A phenylalanine in a loop of the target, a putative acyl-CoA thioester hydrolase, was the landmark of this site: both a strand and a helix of a 66-residue minibinder gathered around it. All structures and outcomes here were computed, and none was measured at the bench.

Target sequence: MQKKKKFSRESLVTMTELVLPNDTNTLNNLMGGRLMHWMDIVSAIAAQKHSNRIVVTASADSISFGNPIQLGNVVTLRAHVTRAFNSSMEVHIMVSAEDIPSGKKVDTNRAFFTFVAVDQSGRPIDVPEVVPETEEEKELYASALRRRQLRLVLAKRMKPEEATELRSIFYPDEALATAEADTKAKK

Starting binder: LELKYSVSRNEDGDLELSIFIALPASVSNDEDDDLAYVASLSPEELQEFKDTSFELVDEVAEEQYQ

The binder's second strand ran along target A60 to F65, that phenylalanine, pairing backbone to backbone. Its first helix lay against target S88, V116 and P124, near several arginines. Its second helix crossed target V56, T57 and the helical stretch from G32 to H37, then ended over the F65 loop. Each trial was built on and compared with the best design so far, called the template.

Trial 1 made Q64M, near the end of the second helix, and predicted binding was unchanged. Glutamine had rested against target F65 and hydrogen-bonded to its backbone. Methionine kept only the packing, which suggests that the hydrogen bond mattered little.

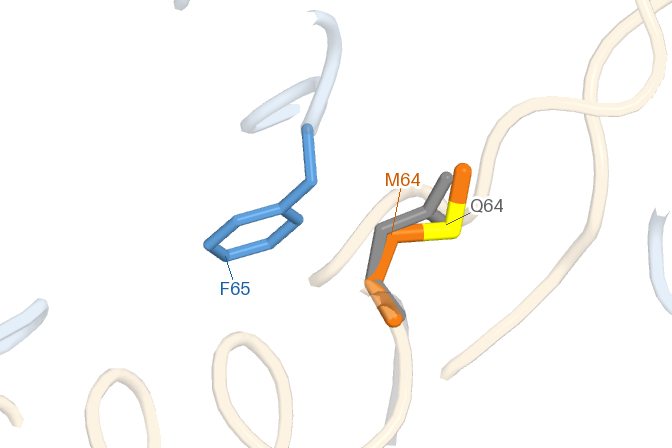
Q64M beside target F65, with the old binder overlaid on the new pose; the old side chain is gray, the new one orange and the target blue. In every panel, a dashed line is a polar contact in that particular model; the text counts only contacts that most of the models share.

In trial 2, N10V+N29D+L35S reduced predicted binding. L35, in the first helix, had sat against target S88 and V116; serine kept V116 and gained a hydrogen bond to S87. Binder N10 in the first strand and N29 in a loop had only grazed the target, so the loss of leucine's nonpolar bulk seemed the likeliest cause.

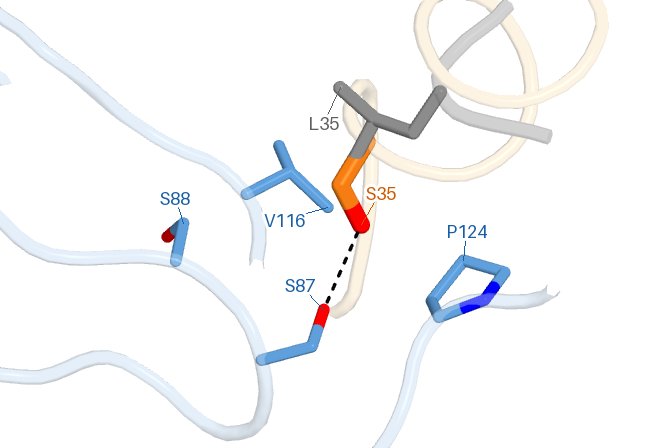
L35S among target S87, S88, V116 and P124.

Trial 3, V57A in the second helix, gave a predicted gain and became the template. Alanine still touched target G32 and M36 but no longer reached F65, while binder D14, I19 and E31 picked up packing with target G66, M36 and R148, respectively. A smaller side chain facing the target's glycine may have let the binder settle more comfortably.

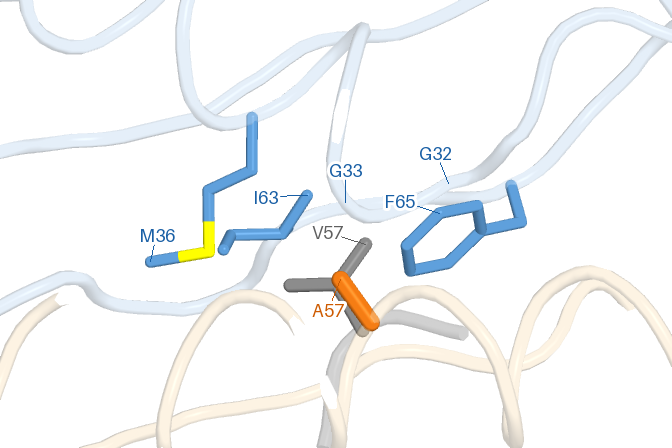
V57A with target G32, G33, M36, I63 and F65.

With N29D+F54Y in trial 4, predicted affinity held steady, and the template stayed. The tyrosine occupied the phenylalanine's place in the second helix, against target G33, M36 and H37, and added a hydrogen bond to D40 without evident benefit. Binder residue 29 remained peripheral.

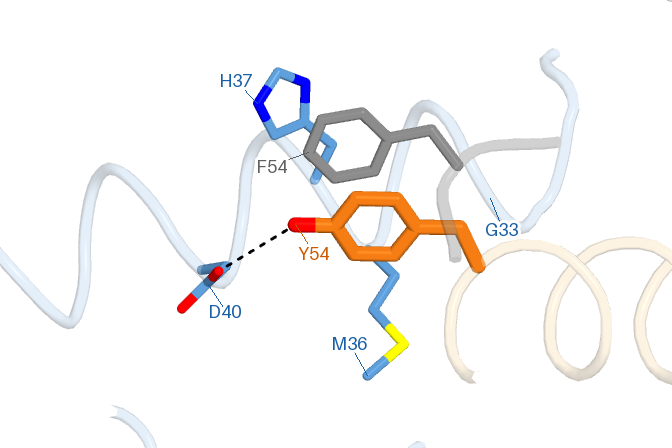
F54Y with target G33, M36, H37 and D40.

Trial 5 combined L17Q+F49S, and the predicted loss was large. In the second strand, glutamine preserved the backbone bonds to target S62 and I63. In the second helix, serine gave up the phenylalanine's hold on target T57 and A58. The binder shifted, and its E31 lost a salt bridge to target R148. Removing two hydrophobic side chains may have disturbed both the interface and the binder's own fold.

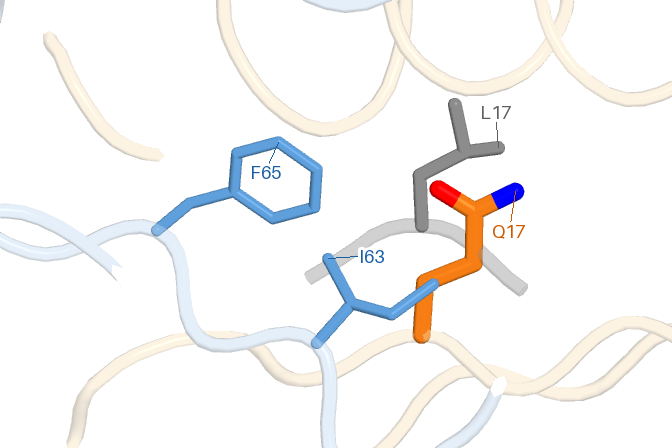
L17Q near target I63 and F65.

L35K+F54S, trial 6, underperformed in silico. Lysine lay against target P124 instead of S88 and V116, and serine merely brushed G33 where the ring had covered G33, M36 and H37. Both helices gave up hydrophobic contacts, so either substitution could have been responsible.

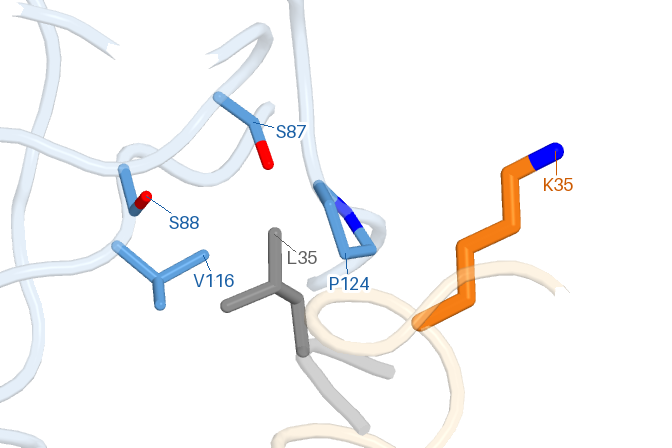
L35K with target S87, S88, V116 and P124.

Trial 7 introduced L15Y+A61R, and predicted affinity fell. Tyrosine kept the strand's backbone bond to target F65. The arginine, in the second helix, reached target G32 and bonded to the backbone of G66 and N67, while binder Y65 lost part of its grip on those same two loop residues. The long side chain may have competed with a neighbour already well placed.

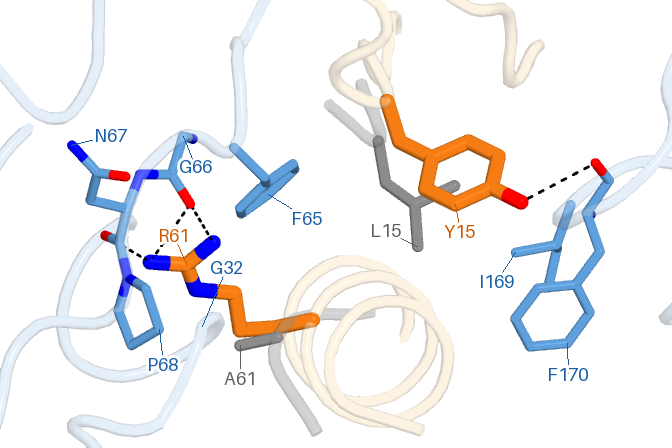
A61R and L15Y with target G32, F65 to P68, I169 and F170.

In trial 8, L15W+D34E left predicted binding where it was. Tryptophan retained the backbone bond to target F65, and this tolerance for a large ring pointed toward A61R as the trouble in trial 7. In the first helix, glutamate lost the aspartate's salt bridge to target R157, perhaps offset by new hydrogen bonds elsewhere.

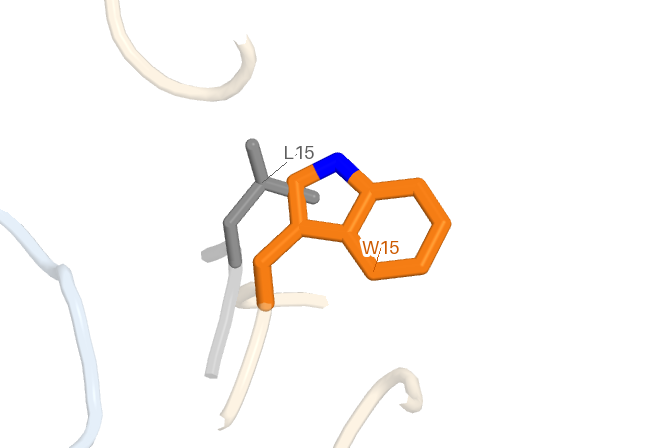
L15W, with no target residue near enough to draw.

Trial 9 tested N29D alone, with no appreciable change in predicted affinity. This loop residue exchanged a glancing contact with target R157 for one with K156, and its indifference made it an unlikely culprit in trial 2.

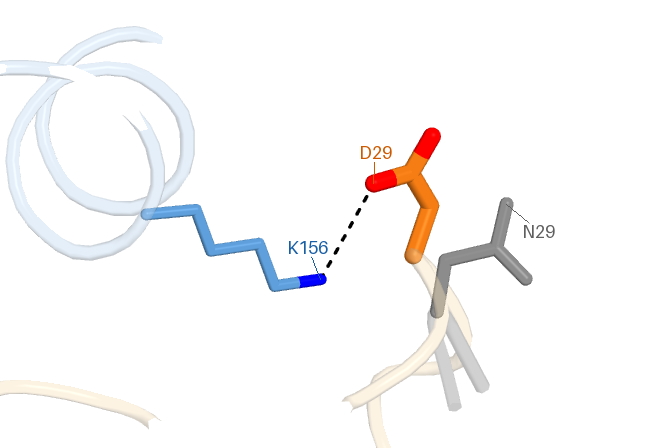
N29D near target K156, with the old binder overlaid on the new pose.

D32E+L46P+Q64V, in trial 10, was predicted to diminish binding sharply. Binder residue 32, in the first helix, still skimmed target N86, and valine still met F65, but proline lost the leucine's contact with V56. Proline lacks the amide hydrogen that helices use, so it may have distorted the second helix; valine, also a poor helix former, could have contributed.

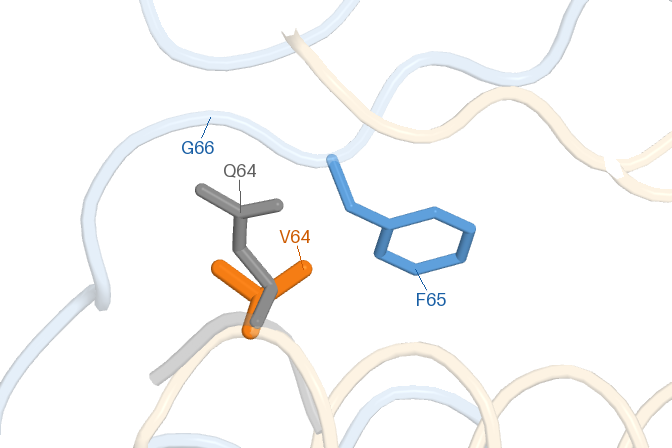
Q64V beside target F65 and G66.

Trial 11 made L46T by itself, and predicted binding was unchanged. Threonine also let go of target V56, while binder N29 gained a hydrogen bond to target R157. Losing the V56 contact was therefore probably not enough to explain trial 10.

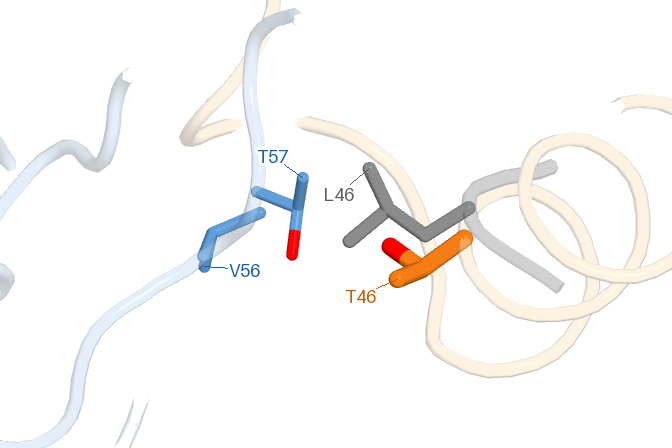
L46T with target V56 and T57.

In trial 12, L3I+I19V+L23K improved predicted binding, and all three joined V57A in the template. Binder residue 3, in the first strand, stayed clear of the target. Valine kept the second strand's backbone bond to target A60 but lost M36, and the loop lysine lost the leucine's contact with R157. These contacts did not explain the gain.

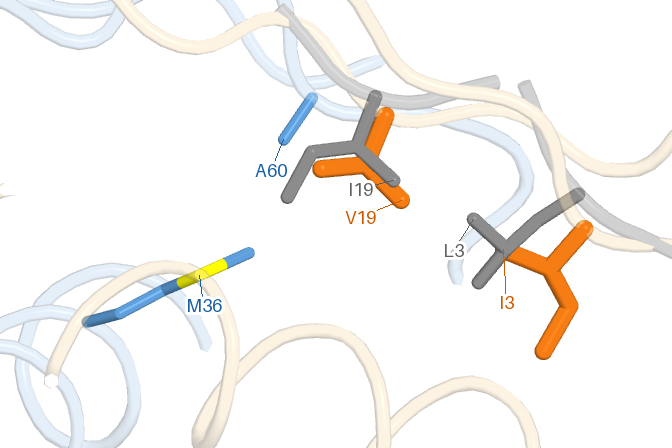
I19V and L3I, with target M36 and A60.

Trial 13, E16V in the second strand, was neutral in silico and was not kept. Valine lay against target S62 and S64 but no longer I63, suggesting that neither the glutamate's charge nor its reach was essential.

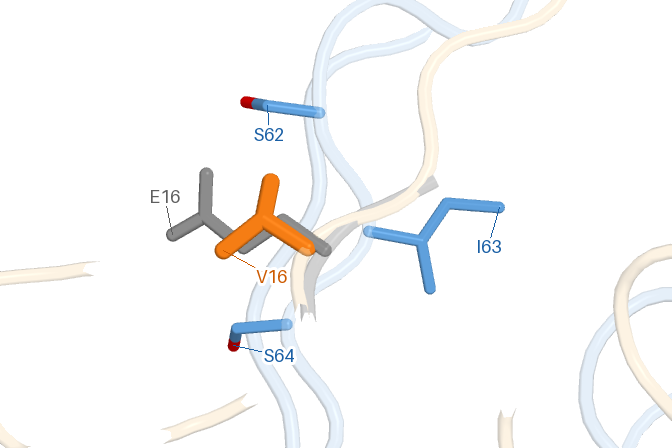
E16V alongside target S62, I63 and S64.

With F20E+D34W in trial 14, predicted affinity rose, and the pair entered the template. The aspartate had by then only grazed target L152, whereas tryptophan packed against A58 and R157. Glutamate, in the second strand, kept target S59 and lost M158, and binder I21 gained a backbone bond to target A58. An indole offers a broad face to an arginine, and an acid may suit this basic neighbourhood, but neither substitution was tested alone.

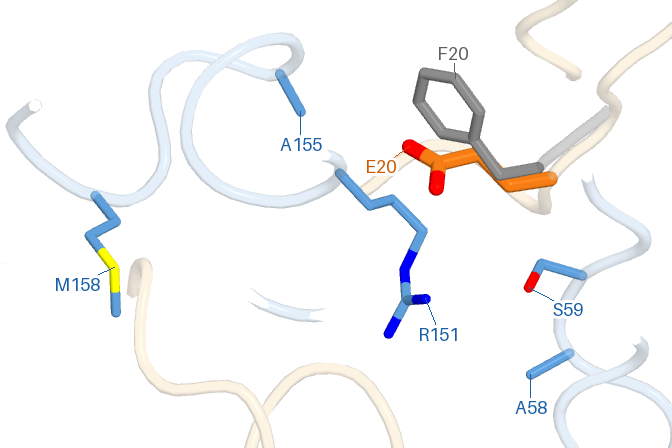
F20E with target A58, S59, R151, A155 and M158.

Trial 15, E31K+D58N+Y65K, brought a predicted loss. In the first helix, E31 had formed salt bridges with target R151 and R157; lysine instead put a positive charge near R148. At the end of the second helix, replacing tyrosine erased its contacts with target G66, N67 and P68. Asparagine preserved the bonds to the backbone of target G32 and G33, making the two lysines the likelier causes.

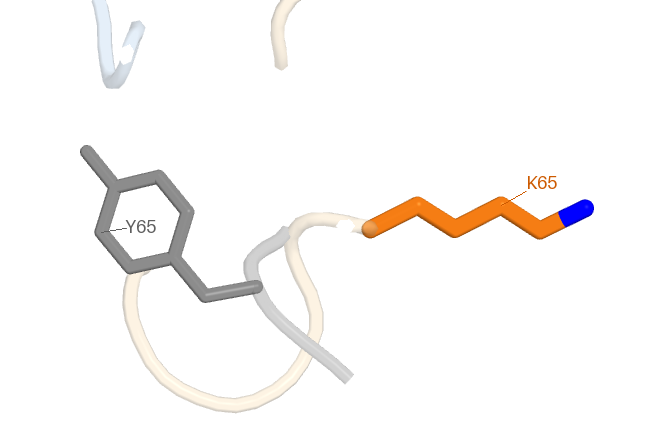
Y65K, with the old binder overlaid on the new pose and no target residue near enough to draw.

In trial 16, V19K+D32E+A36G reduced predicted binding. Lysine kept the valine's contacts with target A60, and glutamate added a hydrogen bond to S87, but glycine nearly lost touch with P124. The glycine may have loosened the first helix, or the lysine may have fitted poorly in a formerly nonpolar position.

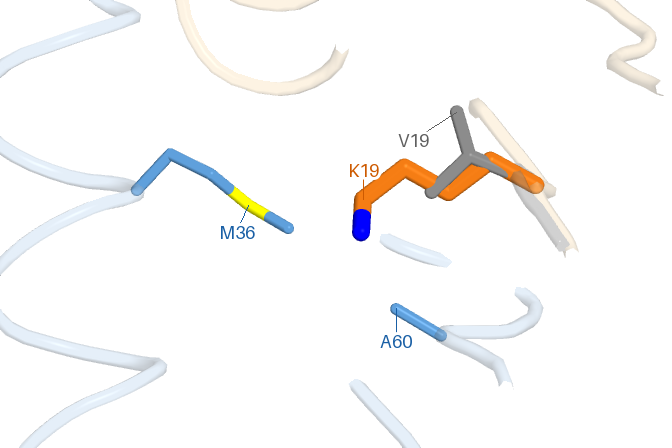
V19K near target M36 and A60.

The best design was the template from trial 14, carrying L3I+I19V+F20E+L23K+D34W+V57A. It far outperformed the start in silico, and its interface was predicted with confidence.

Final binder: LEIKYSVSRNEDGDLELSVEIAKPASVSNDEDDWLAYVASLSPEELQEFKDTSFELADEVAEEQYQ

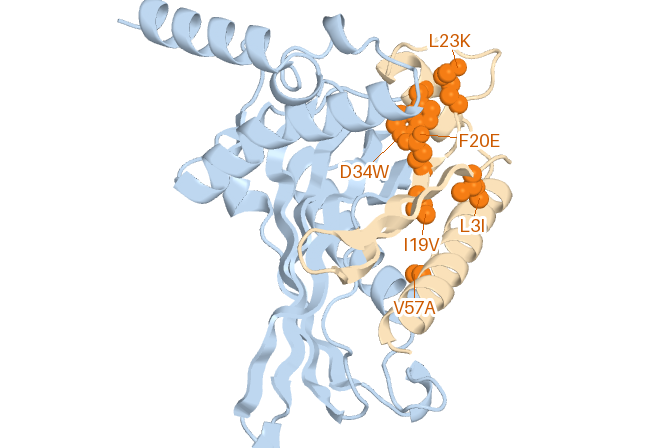
The final complex, with the target pale blue, the binder pale orange and side chains that differ from the start as orange spheres.

The predictions favored a binder whose strand, through residues 15, 17, 19 and 21, paired with the target backbone from A58 to F65, flanked by hydrophobic side chains on the helices. Those were binder L35 on target S88 and V116, F49 on T57 and A58, an aromatic residue 54 over G33, M36 and H37, and Y65 on the G66 to P68 loop. Alanine was preferred to valine at binder position 57, and small size seemed to suit 61. Near the target's arginines, the favored combination was acidic E20 and E31 with aromatic W34.

Binder positions 15, 16, 29, 46 and 64 each tolerated some change. The predictions argued against polar replacements for the hydrophobic anchors, lysine at 19 or 31, arginine at 61, and proline or glycine in the helices, although each of these warnings came from substitutions made in combination.